# Fitting a nanobody to the strand and loop of a biotin/lipoyl attachment domain

An exposed β-strand offers backbone hydrogen bonds only to a partner that lines up with it. When small hydrophobic residues and an acidic loop lie alongside, the partner must also cover nonpolar surface while accommodating charge. A bacterial biotin/lipoyl attachment domain-containing protein posed this problem to a nanobody. All structures and outcomes here were predicted by computation, and none was tested experimentally.

Target sequence: MVEVRLPQLGDSVTKAVVTSWLKAEGDRVEKDEPLLEVTTDKVTVEVPAEVSGVLKEIVAKEGDHVRMDDVLCRIEEG

Starting nanobody: QVQLQESGGGLVQAGGSLRLSCAASGTIPRIGAMGWYRQAPGKERELVAGITMHFFIAYADSVKGRFTISRDNAKNTVYLQMNSLKPEDTAVYYCAVSEGDGFIEEDEVDYWGQGTQVTVSS

The predicted pose of the binder on its target:
């Protein structure tokens, strides 16, 4: 099970809000495919799948406040 | 040495489109992120969009939905498709390259292009 985490978005930017999910639990995803958008006070970030597989669990839901290194979702590789 | 070759700027009417390109060449240890900043007269330079080698993409809120960034890792080239251009998009656009994955803050950028003028007339 691979965890997709929020990366450091900038030296001074430590948090974001999940604004939309582009995939649902159970969906097949491909590496580098966009999974969700998160928004800071400056930018909107598209977060890609790190691996190909099945999106098994959405951990950070739309509207959730998230910080750097928070788990956003879990992918079953394969 | 890293060299950044920018192209695609110019004059366009409001509502029009332009496509910017930036190719990185030379001695390049790692290109973690590529993107674009812009500076209008009398303003601070600001992030427009950036993309990492792993396809994390960021857009400034002012351009989201109108601009699309992409990269070709084989050519070390980043592209910015600018649609629905407005006079307030008028600025010098700078290619920005980071060896690391950070690009949202100016101090994370390692290499800058010379800048290309984009002018949007009404």
């Amino acid at each position: 099970m691979v965890e997709v985490r929020l990366p450091q978005l900038g030296d001074s930017v430590t948090k974001a809000v999940v604004t939309s999910w582009l995939k649902a639990e159970g969906d097949r995803v491909e590496k580098d495919e966009p999974l969700l958008e998160v928004t800071t006070d400056k930018v909107t970030v598209e977060v890609p799948a790190e691996v190909s597989g099945v999106l098994k669990e959405i951990v950070a839901k739309e509207g959730d406040h998230v910080r750097m290194d928070d788990v956003l979702c879990r992918i079953e590789e394969g | 040495q890293v060299q950044l070759q920018e192209s695609g700027g110019g004059l366009v009417q409001a509502g029009g489109s332009l496509r910017l390109s930036c190719a990185a060449s030379g001695t390049i240890p790692r290109i973690g992120a590529m993107g674009w900043y812009r500076q209008a007269p009398g303003k601070e330079r600001e992030l427009v969009a950036g993309i990492t080698m792993h396809f994390f993409i960021a857009y400034a809120d002012s351009v989201k939905g109108r601009f699309t960034i992409s990269r070709d890792n084989a050519k070390n080239t980043v592209y910015l498709q600018m649609n629905s251009l407005k006079p307030e998009d008028t600025a010098v656009y700078y290619c920005a390259v980071s060896e690391g994955d950070g690009f949202i803050e100016e101090d994370e950028v390692d290499y800058w292009g010379q800048g290309t003028q984009v002018t949007v007339s009404s």

Numbering is sequential along each chain rather than by an antibody scheme, and residues belong to the binder unless assigned to the target.

In the starting model, Ile57 and Tyr59 of the CDR2 loop paired their backbones with target strand residues Glu46 and Thr44, while CDR3 met the target loop around Leu9. Each step mutated the running best, initially this design, and only improvements were carried forward.

## The CDR2 strand and its neighbours

With methionine in place of Ile57 and phenylalanine in place of Asp107, predicted affinity fell. Met57 kept the backbone bond to target Glu46. Phe107 removed a negative charge near target Asp11 but found no lasting partner, so relieving that repulsion was apparently not enough.

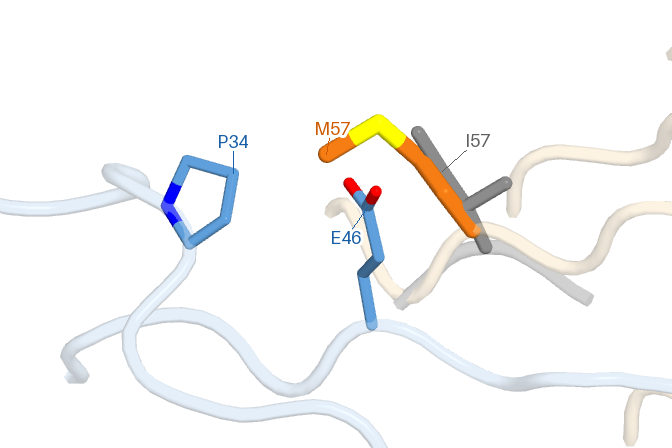
Methionine in place of Ile57 near target Pro34 and Glu46, with the old side chain gray, the new one orange and target residues blue. The close-ups each come from a single predicted structure, whose polar contacts are dashed; only those that persist from model to model count as bonds in the text.

The modelled interaction suffered with glycine in place of Ile57 and phenylalanine in place of Ile104. Contacts with target Glu46 and Leu9 survived, leaving the decline unexplained, although glycine's flexibility generally makes a strand costlier to order.

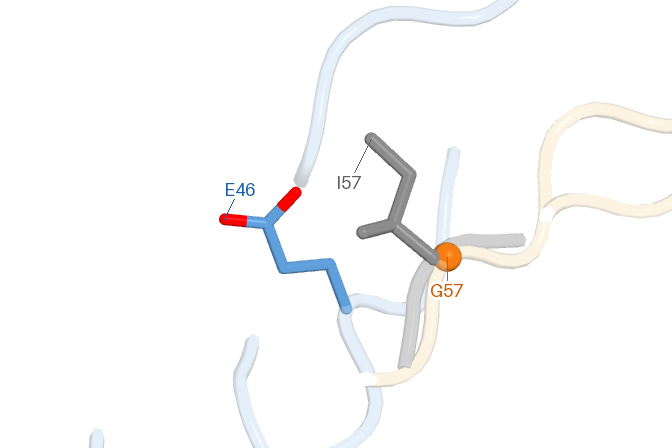
Glycine in place of Ile57, beside target Glu46.

For leucine in place of Ile57 and proline in place of Tyr59, predicted binding went down sharply. The complex could not be modelled reliably. Proline lacks the amide hydrogen used in strand pairing, so it may have disrupted the link to target Thr44.

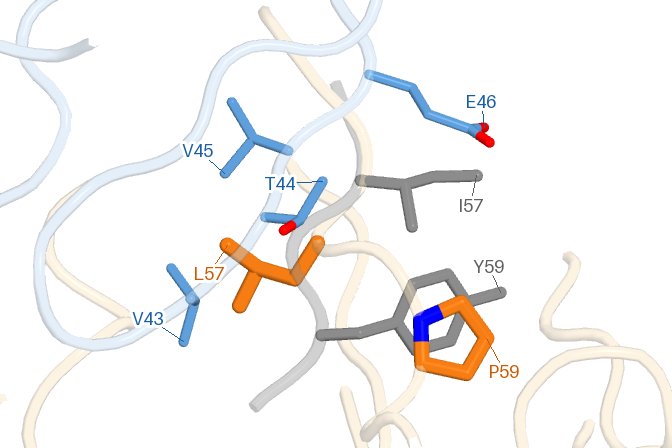
Leucine in place of Ile57 and proline in place of Tyr59, with target Val43 through Glu46.

A variant with valine in place of both Ile57 and Tyr59, leucine in place of Ile104 and threonine in place of Glu105 was predicted to bind about the same. Both valines preserved the strand pairing, and Leu104 reached target Val13 as well as Leu9. Such gains, including a backbone bond from Asp61 to target Lys42, perhaps offset losing Glu105's hydrogen bond to target Ser12 and salt bridge to target Lys42.

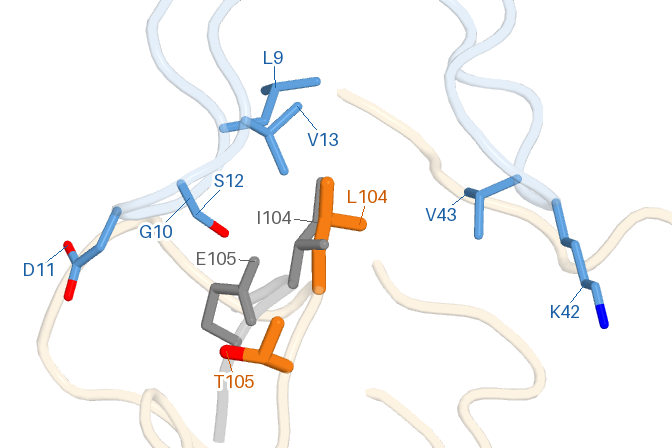
Leucine in place of Ile104 and threonine in place of Glu105, near target Leu9, Ser12, Val13 and Lys42.

Once it carried leucine in place of Phe55, proline in place of Ala58, lysine in place of Tyr59 and glutamate in place of Asp107, the binder was expected to hold more loosely. Leu55 still met target Asp32, but Pro58 only grazed target Val43, where alanine had rested. Proline may have fitted the strand poorly, though this step did not isolate it.

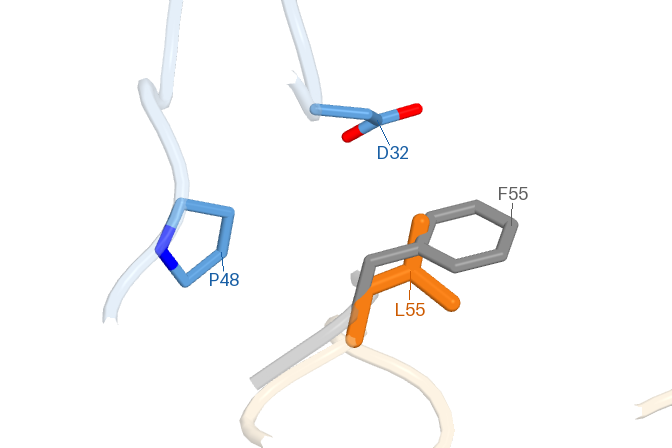
Leucine in place of Phe55, near target Asp32 and Pro48.

Tyrosine in place of Phe56 with leucine in place of Tyr59 was computed to be affinity-neutral. Tyr56 still covered target Pro7, Val47 and Pro48 and added a hydrogen bond to target Glu50, which may have earned little in competition with water. Leu59 retained the backbone bond, which evidently did not require an aromatic side chain.

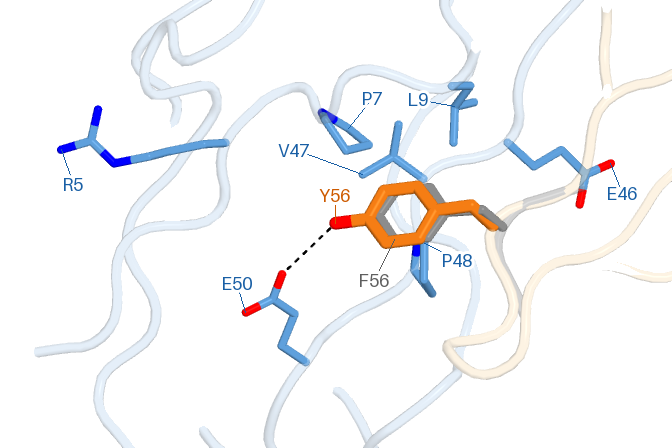
Tyrosine in place of Phe56, among target Pro7, Val47, Pro48 and Glu50.

With glutamine in place of Tyr59 and phenylalanine in place of Glu105, modelled affinity dropped. The strand pairing held, while Phe105 traded polar bonds to target Ser12 and Lys42 for nonpolar contact with target Leu9 and Val43. That may have been a poor exchange, but glutamine could also have contributed.

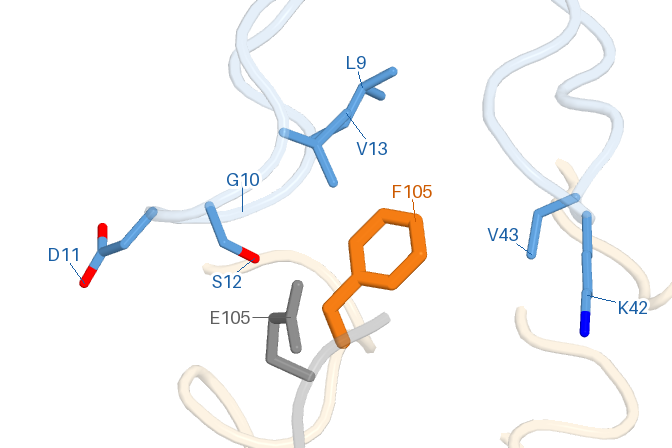
Phenylalanine in place of Glu105, near target Leu9, Ser12, Lys42 and Val43.

The predicted interaction suffered badly with histidine in place of Ile57, serine in place of Ala58, lysine in place of Tyr59 and glycine in place of Asp107. No dependable binding geometry emerged. Three consecutive polar replacements plausibly unsettled the segment that had paired with the target strand.

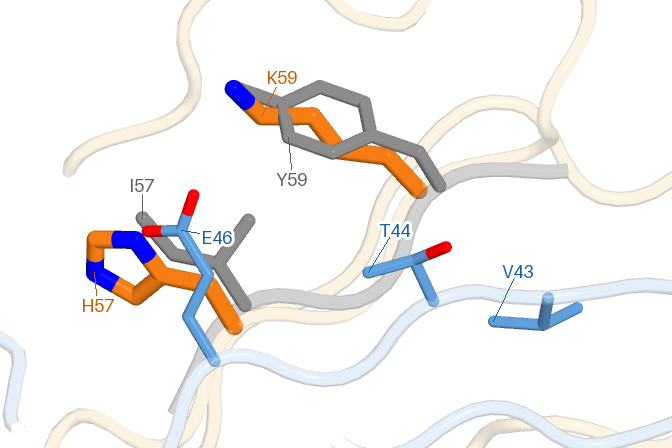
Histidine in place of Ile57 and lysine in place of Tyr59, with target Val43, Thr44 and Glu46.

As for glycine in place of Ala58 and aspartate in place of Tyr59, computed binding went down steeply. The binder's placement was again uncertain. Both residues are poor strand formers, and glycine also removed the methyl group that had touched target Val43, so either effect could have mattered.

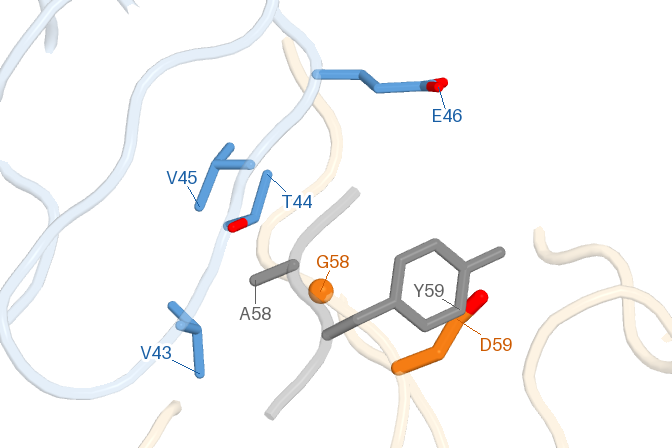
Glycine in place of Ala58 and aspartate in place of Tyr59, with target Val43 through Glu46.

## Around target Pro7 and Pro48

The variant with tyrosine in place of Phe56 and leucine in place of Gly102 was predicted to bind better, and became the running best. Tyr56 kept the old ring's contacts, while Leu102 lay against target Gln8 and Gly10, where glycine had made no stable contact. Tyrosine's earlier appearance in a neutral pair pointed toward leucine as the source of the gain, without proving it.

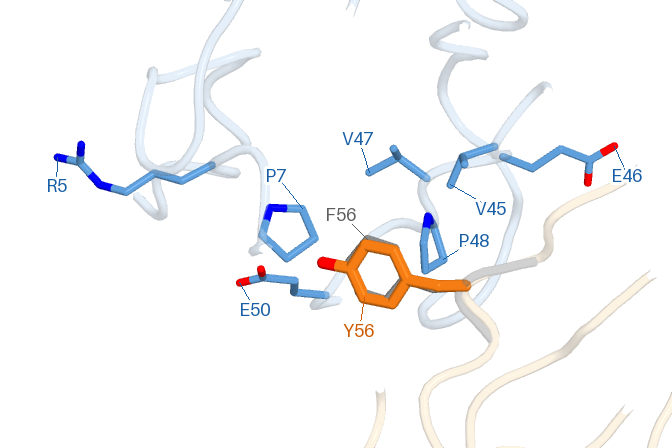
Tyrosine in place of Phe56, beside target Pro7, Val47 and Pro48.

Once alanine stood in place of both His54 and Phe55, the binder held more tightly in the prediction, and both mutations were carried forward. Position 54 remained marginal to the interface, whereas Ala55 lay against target Pro48 as well as Asp32. Asp61 also gained a hydrogen bond to the backbone of target Thr44. Less bulk may have let CDR2 settle more comfortably.

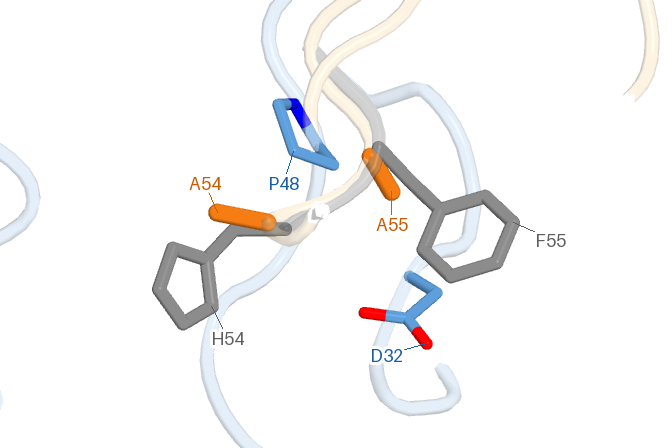
Alanine in place of His54 and Phe55, near target Asp32 and Pro48.

Methionine in place of Tyr56, glycine in place of both Ala58 and Tyr59, and threonine in place of Asp107 together reduced predicted affinity. Met56 exchanged target Pro7 and Val47 for target Leu9 and Val45, and the neighbouring Ala55 and Ile57 each lost some packing. Removing the ring while making the strand more flexible probably loosened this region.

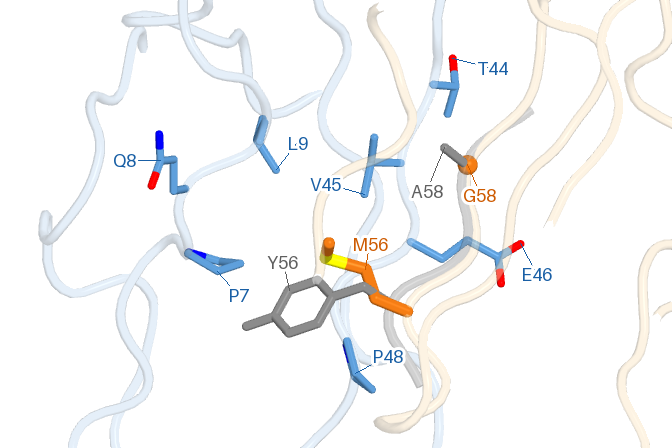
Methionine in place of Tyr56 and glycine in place of Ala58, near target Pro7, Leu9, Val45 and Pro48.

## CDR3 and the loop around target Leu9

With lysine in place of Ile104 and glutamine in place of Glu108, computed affinity declined. Both might seem suited to the negative charge of target Asp11, and Gln108 did hydrogen-bond to it. Lys104, however, only brushed that residue and gave up isoleucine's contacts with target Leu9 and Val13, suggesting that hydrophobic fit mattered more than charge matching.

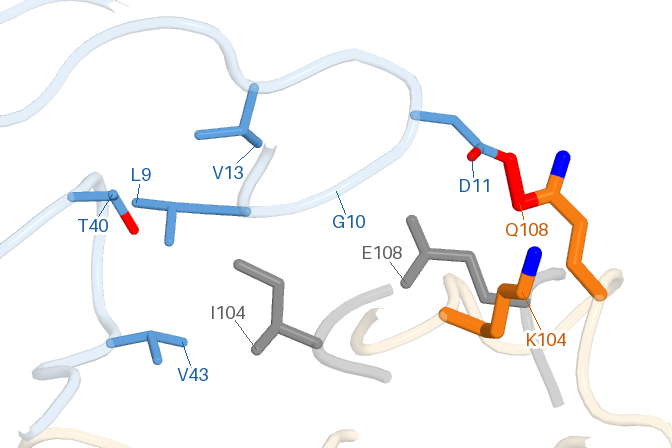
Lysine in place of Ile104 and glutamine in place of Glu108, near target Leu9, Asp11 and Val13.

The modelled interaction weakened with glycine in place of Ala55, threonine in place of Tyr59, lysine in place of Leu102 and isoleucine in place of Glu105. Lys102 lost leucine's hold on the target loop, and Ile105 lacked the hydrogen bonds that glutamate had by then formed with target Asp11 and Ser12. Glu106 took up bonds to target Ser12, apparently without making up the difference.

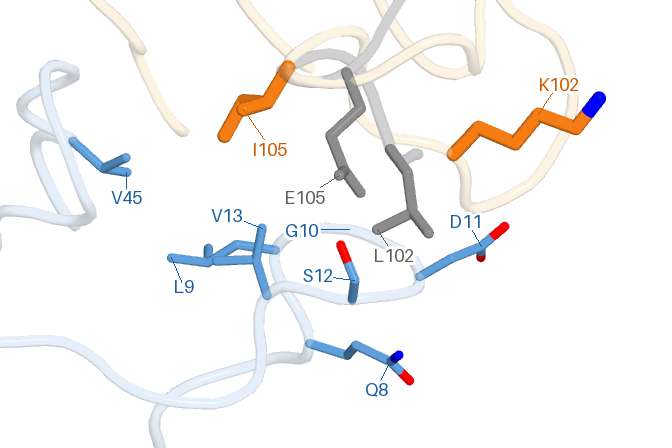
Lysine in place of Leu102 and isoleucine in place of Glu105, along target Gln8 through Val13.

For valine in place of Ile104 and methionine in place of Glu108, predicted binding went down. The shorter Val104 met target Val43 instead of Leu9 and Val13, and Met108 lost the hydrogen bond to the backbone of target Asp11. Removing an acid near that residue again seemed insufficient to repay lost contacts.

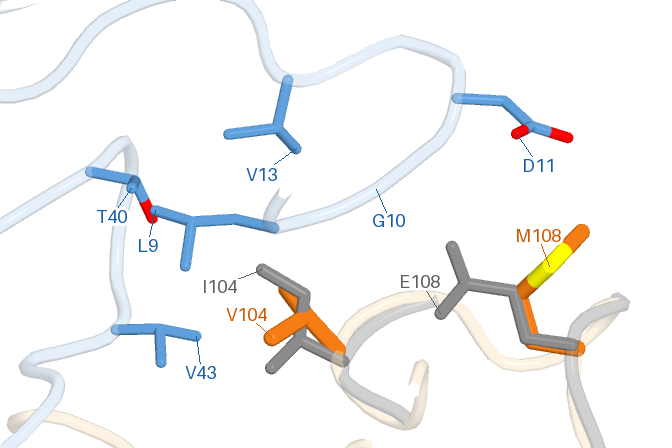
Valine in place of Ile104 and methionine in place of Glu108, near target Leu9, Asp11, Val13 and Val43.

A variant with serine in place of Gly100, leucine in place of Ile104, aspartate in place of Glu108 and tyrosine in place of Val109 was expected to bind better, and became the running best. Leu104 added target Val45 to its contacts, and both it and Phe103 formed backbone bonds with target Leu9. The shorter Asp108 kept the bond to the backbone of target Asp11 without crowding its charge. Ser100 and Tyr109 made no persistent target contact but may have shaped CDR3, so the credit belonged to the set.

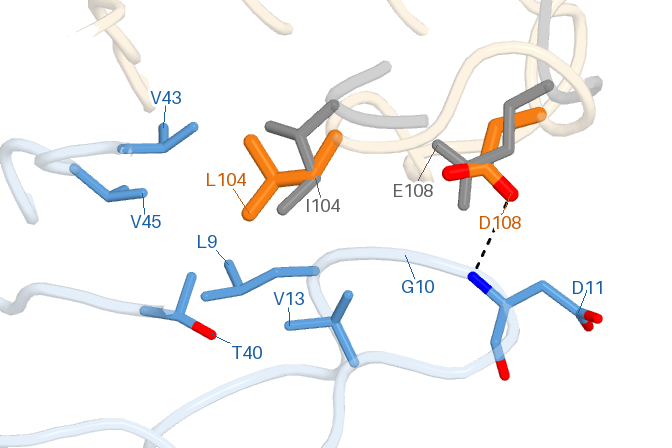
Leucine in place of Ile104 and aspartate in place of Glu108, near target Leu9, Asp11, Val13 and Val45.

Once given phenylalanine in place of Leu102 and aspartate in place of Phe103, the binder was predicted to hold far more loosely. Phe102 met target Pro7 rather than Gln8, Gly10 and Asp11, while Asp103 lost both packing and backbone bonding with target Leu9. Leu104 also let go of target Val13 and Val45, suggesting that these three CDR3 residues worked as a unit.

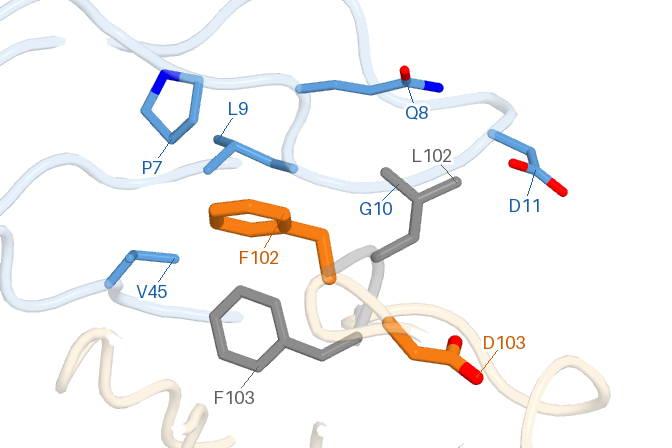
Phenylalanine in place of Leu102 and aspartate in place of Phe103, along target Pro7 through Asp11.

Asparagine in place of Tyr59, tryptophan in place of Phe103, isoleucine in place of Leu104 and valine in place of Asp108 greatly reduced computed affinity. Asn59 maintained strand pairing, but both backbone bonds to target Leu9 vanished, as did the bond from position 108 to target Asp11. Positions 103 and 104 were still hydrophobic, so side-chain shape probably mattered too.

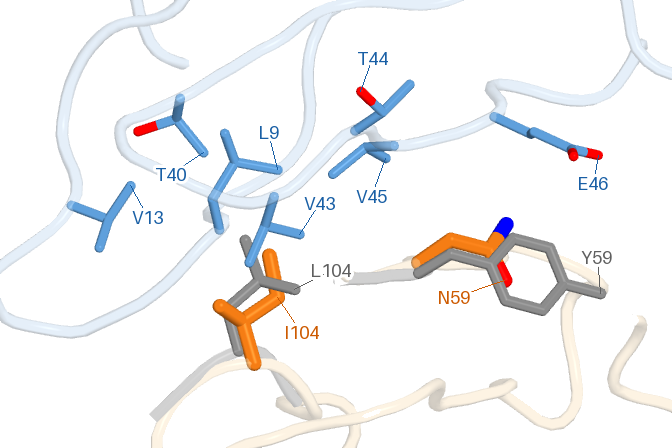
Isoleucine in place of Leu104 and asparagine in place of Tyr59, near target Leu9, Val13, Thr44 and Val45.

## The whole interface

The best design overall carried Ala54, Ala55, Tyr56, Ser100, Leu102, Leu104, Asp108 and Tyr109. It was predicted to bind far better than the starting nanobody, through a confidently modelled interface.

Final sequence: QVQLQESGGGLVQAGGSLRLSCAASGTIPRIGAMGWYRQAPGKERELVAGITMAAYIAYADSVKGRFTISRDNAKNTVYLQMNSLKPEDTAVYYCAVSESDLFLEEDDYDYWGQGTQVTVSS

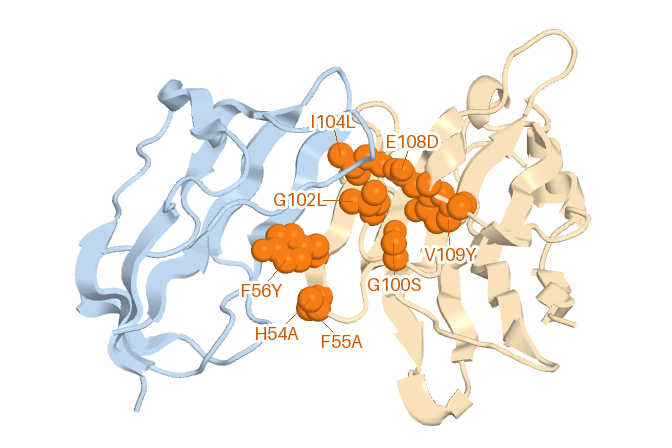
The final complex, with the target pale blue, the binder pale orange and side chains that differ from the start as orange spheres.

The predictions favored a CDR2 strand whose positions 57 and 59 paired with target Glu46 and Thr44, supported by framework Leu47, Asp61 and Lys64 against target Val43, Lys42 and Glu37, respectively. They also favored small alanines at 54, 55 and 58, and an aromatic ring at 56 over target Pro7, Val47 and Pro48. In CDR3, the preferred arrangement put leucine, phenylalanine and leucine at 102 to 104 around target Leu9, with Glu105 and Asp108 accepting hydrogen bonds from the target loop despite its negative charge.

The predictions disfavored combinations that put proline, glycine or a run of polar residues at 57 to 59, introduced charge at 102 to 104, or replaced the acids at 105 and 108 with hydrophobic side chains. Because mutations always came in groups, these preferences were firmer for each patch than for any single residue.